# Designing a minibinder against a Paenibacillus resolvase/invertase-type recombinase

Target sequence: MTTNKTKVAIYARVNQEQEGLDKQLNALRAYCEAHGKEIYVEYVEEGVSGISMEGRHSLQRLLEDAEEQEFQELVVWKLNRLARNVLDVMGIIRKLEERNITFRSITENFENSTPIGKFALQVMAAVTELELKQSMAGDQH

Starting binder sequence: MKLEEKVALLKSRIREAFDKYGSSDDFFDDFAELIDRLYRFSERNPEDVDRAVDRLIRRLEEALQ

Structure prediction before any mutation:
Amino acid sequence: MTTNKTKVAIYARVNQEQEGLDKQLNALRAYCEAHGKEIYVEYVEEGVSGISMEGRHSLQRLLEDAEEQEFQELVVWKLNRLARNVLDVMGIIRKLEERNITFRSITENFENSTPIGKFALQVMAAVTELELKQSMAGDQH
Amino acid sequence: MKLEEKVALLKSRIREAFDKYGSSDDFFDDFAELIDRLYRFSERNPEDVDRAVDRLIRRLEEALQ
């Protein structure tokens, strides 16, 4: 593929602060432009003040599109924009890696493709494996 | 080395690595909690946890080379 740009998904999430959303999107768009990357879709969620759990529809769509390999990279402002706890963040990043999608957080300078990023995924995998094994402890043998 | 000492060593080495790569303190704290969660599995799976911690220490050292 001699002329294709890397397609990048961006994901932005705010509770109720529109100005914070604009800053995220502007920074993410600037990153893509500076690196010659084509934006596939801007996945945006504006949370409501805890009134509804429905605000994660954009994340669900993002994960569906990732399974279909519609984009090659996901970029977020910070890791906590993707999910509220690190285990959920790493679970999402793991799914992306399984589809050969690179993940980057621009303020934390984190990429799943780096040696430390890969190590982070191995920590999550170890926790998940032991959780599964422990949940199955009543099985036979 | 006792498992508790290996866990402390792992967390210390993770802190050093995250400082080198510019990761935030919040991100390190979340990972320290994951390592503590891993360690708590040793109550029922001590040998599995010991092997996992040894493996993680080795892989972290490889990642820092």

The target is a Paenibacillus protein containing a resolvase/invertase-type recombinase catalytic domain. Its mostly helical site offers a hydrophobic strip of I116, F119, A120, V123, V127 and L130, with L79 and F110 near one end and the polar E131, K133 and Q134 at the other. The binder has three helices and 65 residues, so any higher residue number belongs to the target. All structures and effects on binding here are computed predictions, not laboratory measurements.

## Trial 1: F18W and L38A

Binder F18 rests on target I116, while L38 meets A126, V127 and L130. Could F18W with L38A weaken the interaction?

Yes, it is predicted to weaken greatly, and no reliable binding arrangement emerges. Tryptophan may crowd its neighbours or alanine may leave a cavity, but the pair cannot be separated. The starting design remains the running best.

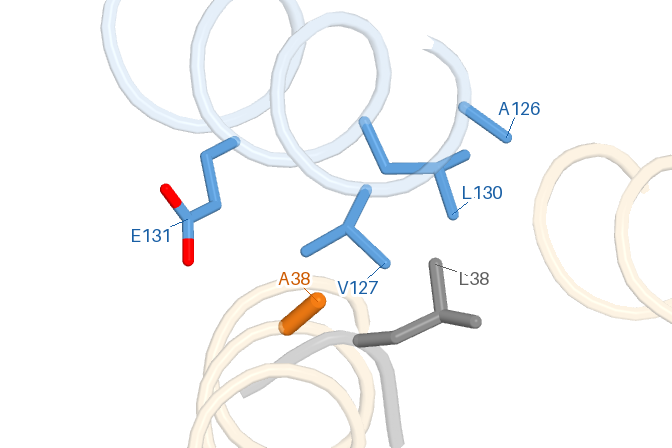
L38A beside target A126, V127, L130 and E131, with the old side chain gray, the new one orange and target residues blue. Each close-up shows one of several predicted models, with close polar atoms joined by dashes; the text follows the consensus of the predictions, so the two can differ.

## Trial 2: R59V

Binder R59, in the third helix, leans on target Q122. Does R59V help, hurt or make no difference?

It is predicted to be neutral and is not kept. Valine touches target F119 instead, as do binder L10 and F31, perhaps offsetting the lost Q122 contact.

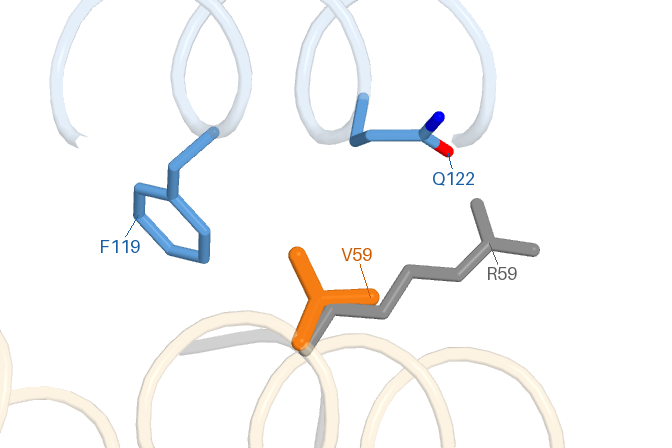
R59V beside target F119 and Q122.

## Trial 3: D30N

Binder D30, in the second helix, has no lasting target contact. Is binding lost with D30N?

No, predicted binding is about the same. Asparagine also finds no steady partner, suggesting that this charge matters little. D30 stays.

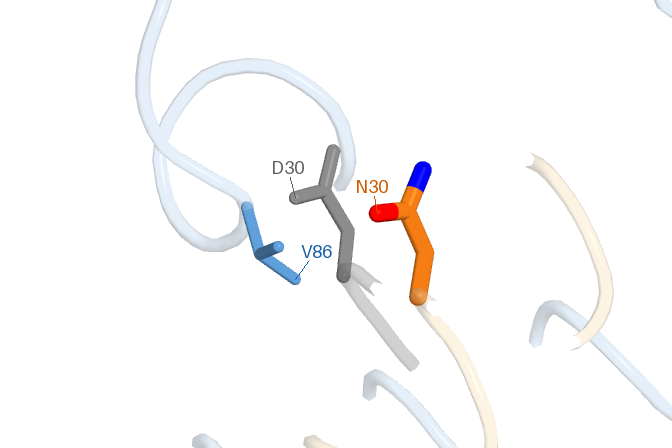
D30N near target V86.

## Trial 4: F31I

Binder F31, in the second helix, lies against target A120 and V123. What is the net effect of F31I?

The prediction is a gain in binding, and F31I joins the running best. Isoleucine keeps both partners, and binder F27 now reaches A120. Removing the bulky ring may let the helix settle more comfortably.

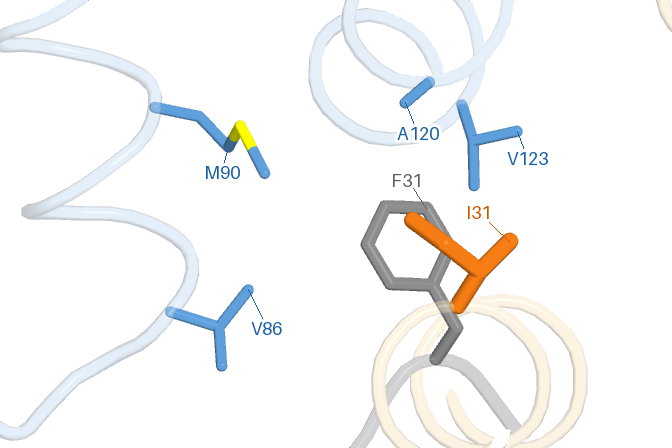
F31I among target V86, M90, A120 and V123.

## Trial 5: S23M

Binder S23, in a loop, only grazes target E108, N109 and I116. What happens to binding with S23M?

Binding is expected to improve, and the substitution is kept. Methionine nestles against target F110 and I116, while binder L34 gains M124. The longer side chain probably covers hydrophobic surface beyond serine's reach.

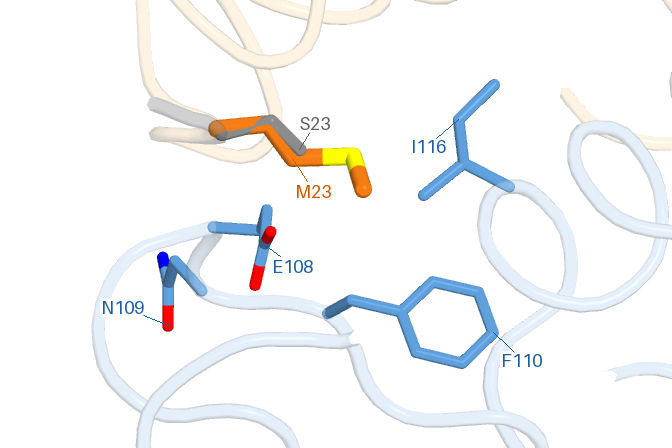
S23M beside target E108, N109, F110 and I116.

## Trial 6: L60A

Binder L60, in the third helix, presses on target F119. Could L60A weaken the interaction?

Yes, the modelled interaction weakens, so leucine stays. Alanine still touches F119, and binder M23 gains N109, but a methyl group presumably covers too little of the aromatic ring.

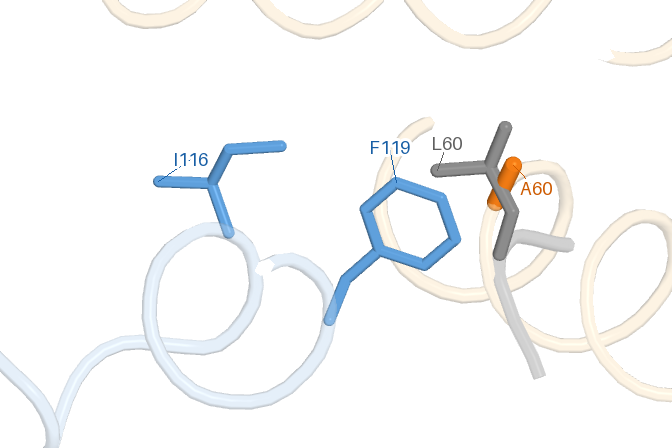
L60A beside target I116 and F119.

## Trial 7: V7A

Binder V7, in the first helix, has no regular partner on the target. Is V7A helpful, harmful or neutral?

It is neutral in the prediction and is set aside. Alanine likewise stays clear of the target, which may explain the tolerance, although binder Y21 loses touch with I116.

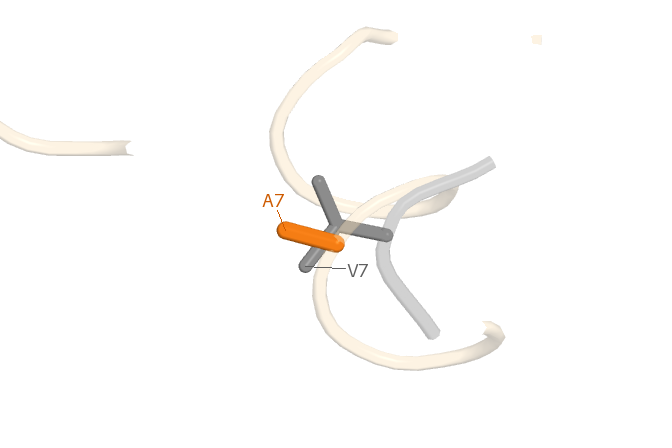
V7A, with no target residue near enough to draw.

## Trial 8: I31V

Binder I31 sits on target A120 and V123. Is binding lost when I31V shortens it?

No, computed binding is preserved. Valine keeps V123 and gives up A120, so that contact appears dispensable at this position. The running best retains isoleucine.

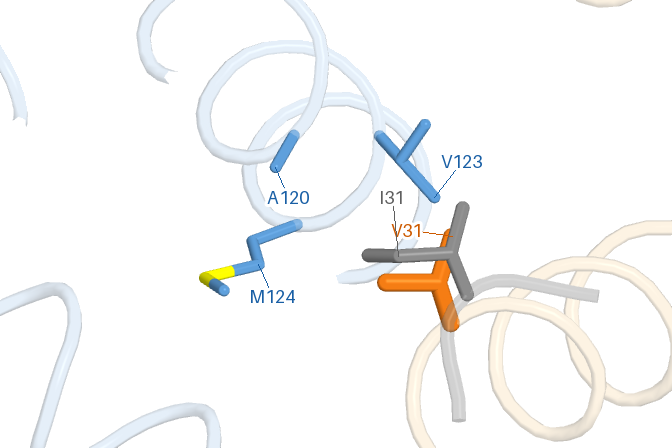
I31V beside target A120, V123 and M124.

## Trial 9: F41L and A63V

Binder F41, in the second helix, spans target V127, L130, E131 and Q134. Binder A63, in the third, touches P115. What is the net effect of F41L with A63V?

A gain in binding is predicted, and both are carried forward. Leucine keeps L130 and E131, leaves V127 and forms a backbone hydrogen bond with Q134. Valine covers I116 as well as P115. Elsewhere, binder M23 gains N109, and D30 no longer lies near the like-charged E108. Either substitution could be improving the fit, since neither is tested alone.

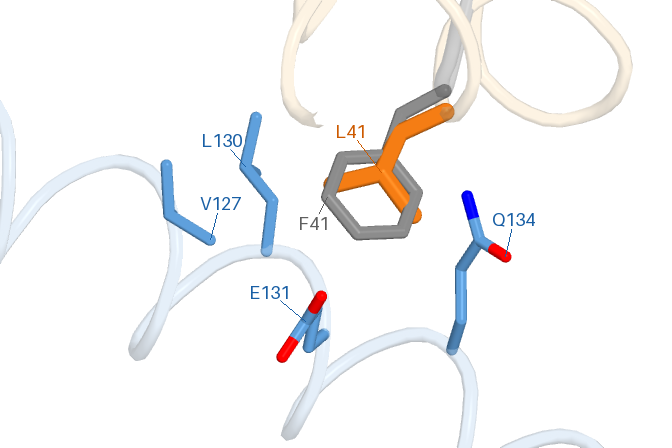
F41L beside target V127, L130, E131 and Q134.

## Trial 10: F27R

Binder F27, early in the second helix, sits among target L79, E108, F110, A120 and M124. What happens to binding with F27R?

Predicted binding deteriorates sharply, so F27 stays. Arginine instead touches N109 and forms a salt bridge with E111. Binder Y21 loses its backbone hydrogen bond to N109, and M23 loses N109 and F110. The largely hydrophobic pocket probably rejects the charge, unsettling the adjacent binder loop.

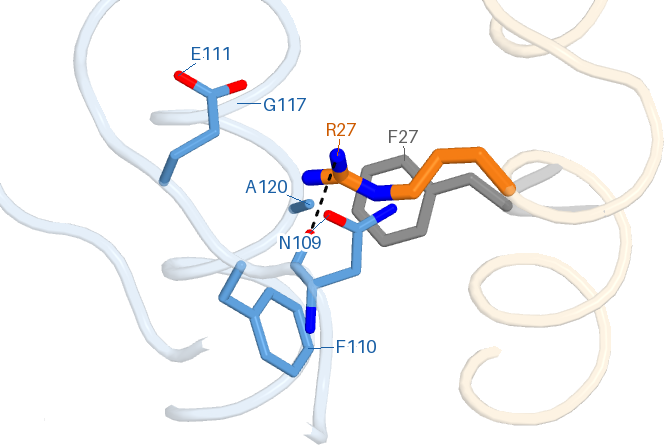
F27R near target N109, F110, E111 and A120, with the old binder laid onto the new pose.

## Trial 11: S24D and L56F

Binder loop residue S24 touches target E108, and their backbones share a hydrogen bond. Binder L56, in the third helix, meets F119, Q122 and V123. Could S24D with L56F weaken the interaction?

Yes, weaker binding is predicted, and both are dropped. Aspartate preserves serine's contacts and phenylalanine adds A126, but binder I31, R59 and V63 lose V123, Q122 and I116, respectively. The ring may wedge the surfaces apart, or aspartate may repel E108.

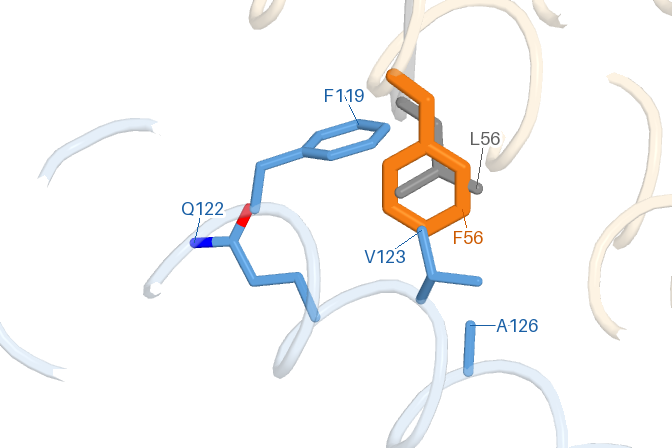
L56F beside target F119, Q122, V123 and A126.

## Trial 12: I31K

Binder I31 contacts the nonpolar target residues A120 and V123. Does I31K help, hurt or change little?

Predicted binding changes little, and isoleucine stays. Lysine shifts to M124, while binder S24, F27 and L34 lose packing against E108, M124 and V86, respectively, and D30 approaches the like-charged E108. These contacts do not explain the tolerance, though flexible lysine may direct its charge toward water.

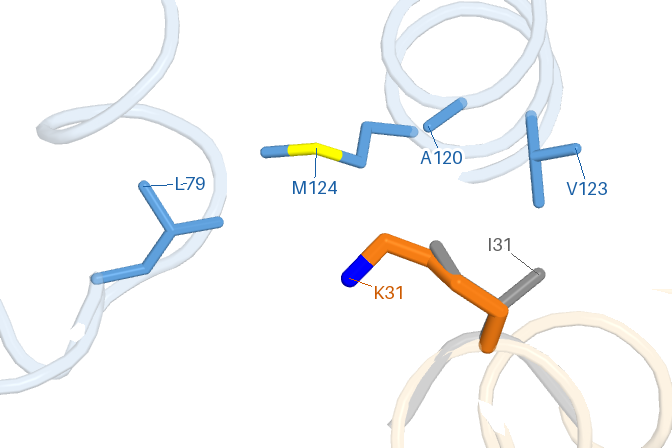
I31K among target L79, A120, V123 and M124.

## Trial 13: I14L and L56F

Binder I14, in the first helix, touches target F119, and L56 meets F119, Q122 and V123. Is binding lost with I14L and L56F?

Yes, modelled binding declines, and neither is kept. Leucine retains F119, phenylalanine adds A126, and binder R59 gains a hydrogen bond to Q122. However, binder L34, I35 and V63 lose V127, V123 and I116, respectively. Crowding by F56 would fit both this trial and trial 11, although it is never isolated.

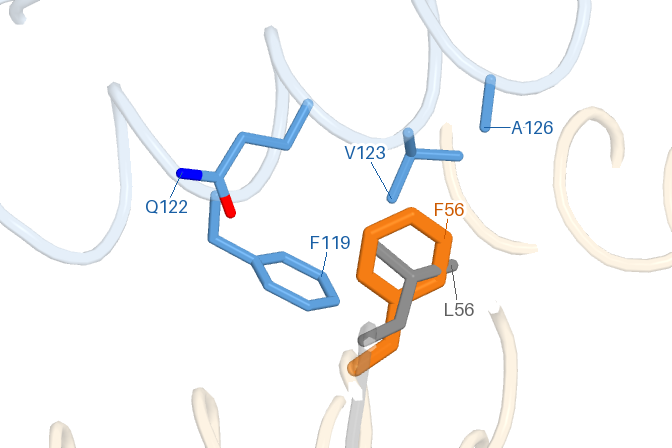
L56F with target F119, Q122, V123 and A126.

## Trial 14: L60Q

Binder L60 lies against target F119. What is the net effect of L60Q?

A large loss of binding is predicted, so leucine remains. Glutamine still reaches F119, but binder Y21 and S24 lose their backbone hydrogen bonds to N109 and E108, and S24 stops resting on E108. Together with L60A, this suggests that the position needs nonpolar bulk, with a polar amide costing more than a gap.

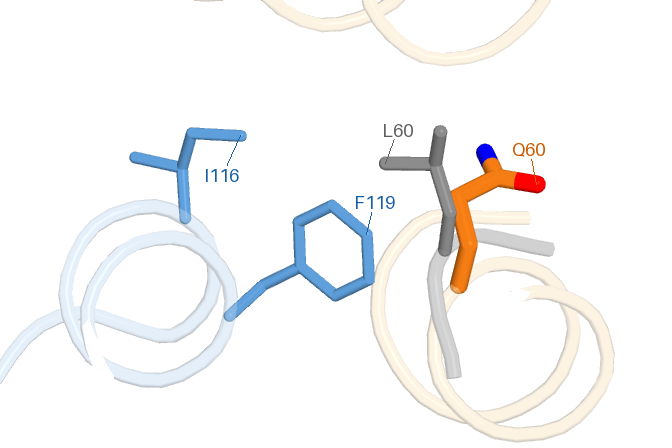
L60Q beside target I116 and F119.

## Trial 15: L34F and L56M

Binder L34, midway along the second helix, touches target V86, L87, V123, M124 and V127. Binder L56 meets F119, Q122 and V123. What happens with L34F and L56M?

Binding is expected to deteriorate, and both leucines stay. Phenylalanine loses L87 and V123, and methionine keeps only V123. Binder I31 trades V123 for M124, I35 loses V123, and R37 loses V127. Both replacements are hydrophobic, so shape is the likelier problem, at either position or both.

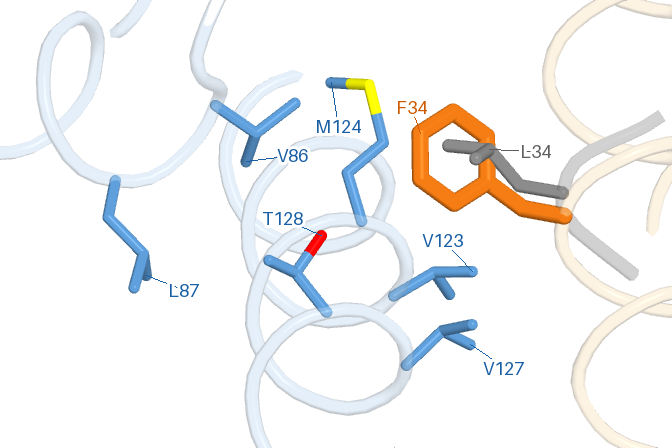
L34F among target V86, L87, V123, M124 and V127.

## Trial 16: D48E

Binder D48, in the third helix, touches target L130 and forms a salt bridge with K133. Could D48E weaken the interaction?

That is unlikely, as predicted binding stays similar. Glutamate keeps L130 but loses the bridge, and binder D26 loses its own to K78. Such pairs may contribute little when water competes for them. D48 is retained.

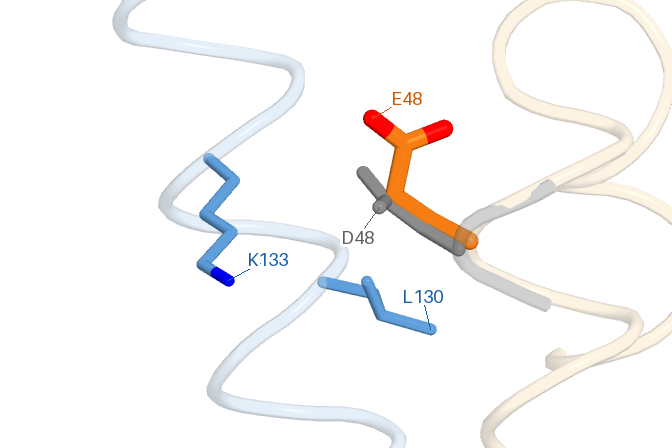
D48E beside target L130 and K133.

## Trial 17: R44Q

Binder R44, ending the second helix, rests on target Q134. Would you rate R44Q helpful, harmful or neutral?

The prediction is neutral, and arginine stays. Glutamine makes the same contact, which apparently needs no positive charge.

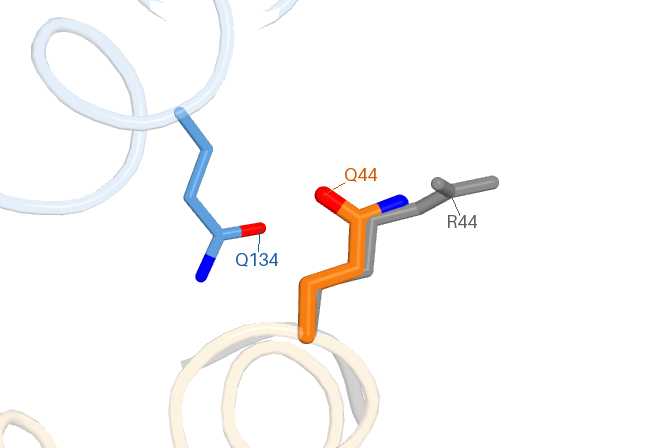
R44Q beside target Q134.

## Trial 18: I31P

Binder I31 meets target A120 and V123 from within its helix. Is binding lost with I31P?

Yes, computed binding falls steeply, and proline is rejected. It has no stable target contact. Binder F28 gains M124, but M23, F27 and L34 lose N109, E108 and V86, respectively. Since valine and lysine are tolerated, the likely cause is helix distortion, as proline lacks the backbone hydrogen that helices rely on.

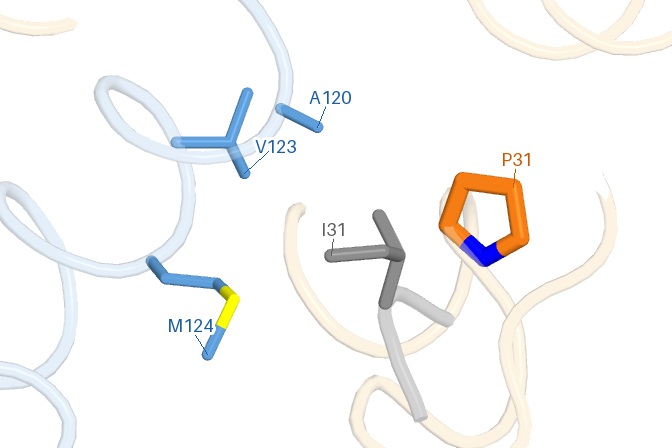
I31P beside target A120, V123 and M124.

## Trial 19: A17W

Binder A17, in the first helix, just brushes target I116. What is the net effect of A17W?

A large loss of binding is predicted, so alanine stays. Tryptophan reaches P115 and I116, but binder Y21 loses I116, S24 loses its backbone hydrogen bond to E108, and F27 trades E108 for M90. The large ring probably displaces neighbours that already fit.

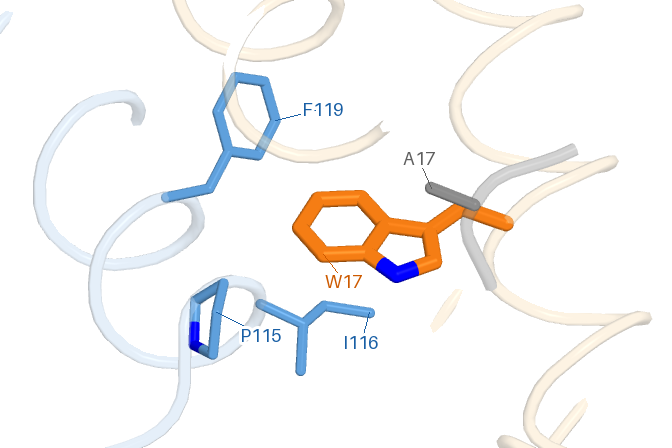
A17W beside target P115, I116 and F119.

## What this target wants

The overall best design carries S23M, F31I, F41L and A63V, and is predicted to bind far better than the start, with a confidently modelled interface.

Final binder sequence: MKLEEKVALLKSRIREAFDKYGMSDDFFDDIAELIDRLYRLSERNPEDVDRAVDRLIRRLEEVLQ

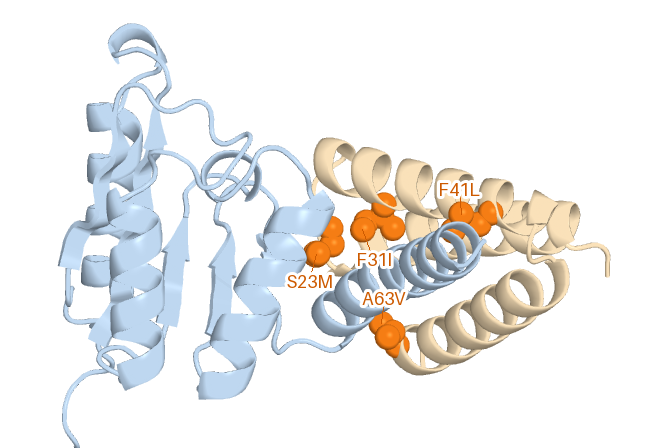
The whole final complex, with the target pale blue, the binder pale orange and side chains that differ from the start as orange spheres.

The predictions favor a closely fitted hydrophobic face. On the binder, that means phenylalanine at 27 for the pocket around target L79 and F110, methionine at 23 to reach F110 and I116, and leucine at 60 against F119. Position 31 does better with isoleucine than phenylalanine, and accepts valine or lysine. Leucines at 34, 38 and 56, and L41 with V63, are also favored, though only on evidence from paired substitutions.

The predictions discourage arginine at binder position 27, alanine or glutamine at 60, proline at 31 and tryptophan at 17. They favor preserving the backbone hydrogen bonds to target E108 and N109, whose loss accompanies several large setbacks, while the substitutions tried at binder D30, R44, D48 and R59 matter little. Added bulk looks most useful where it covers open hydrophobic surface without dislodging its neighbours.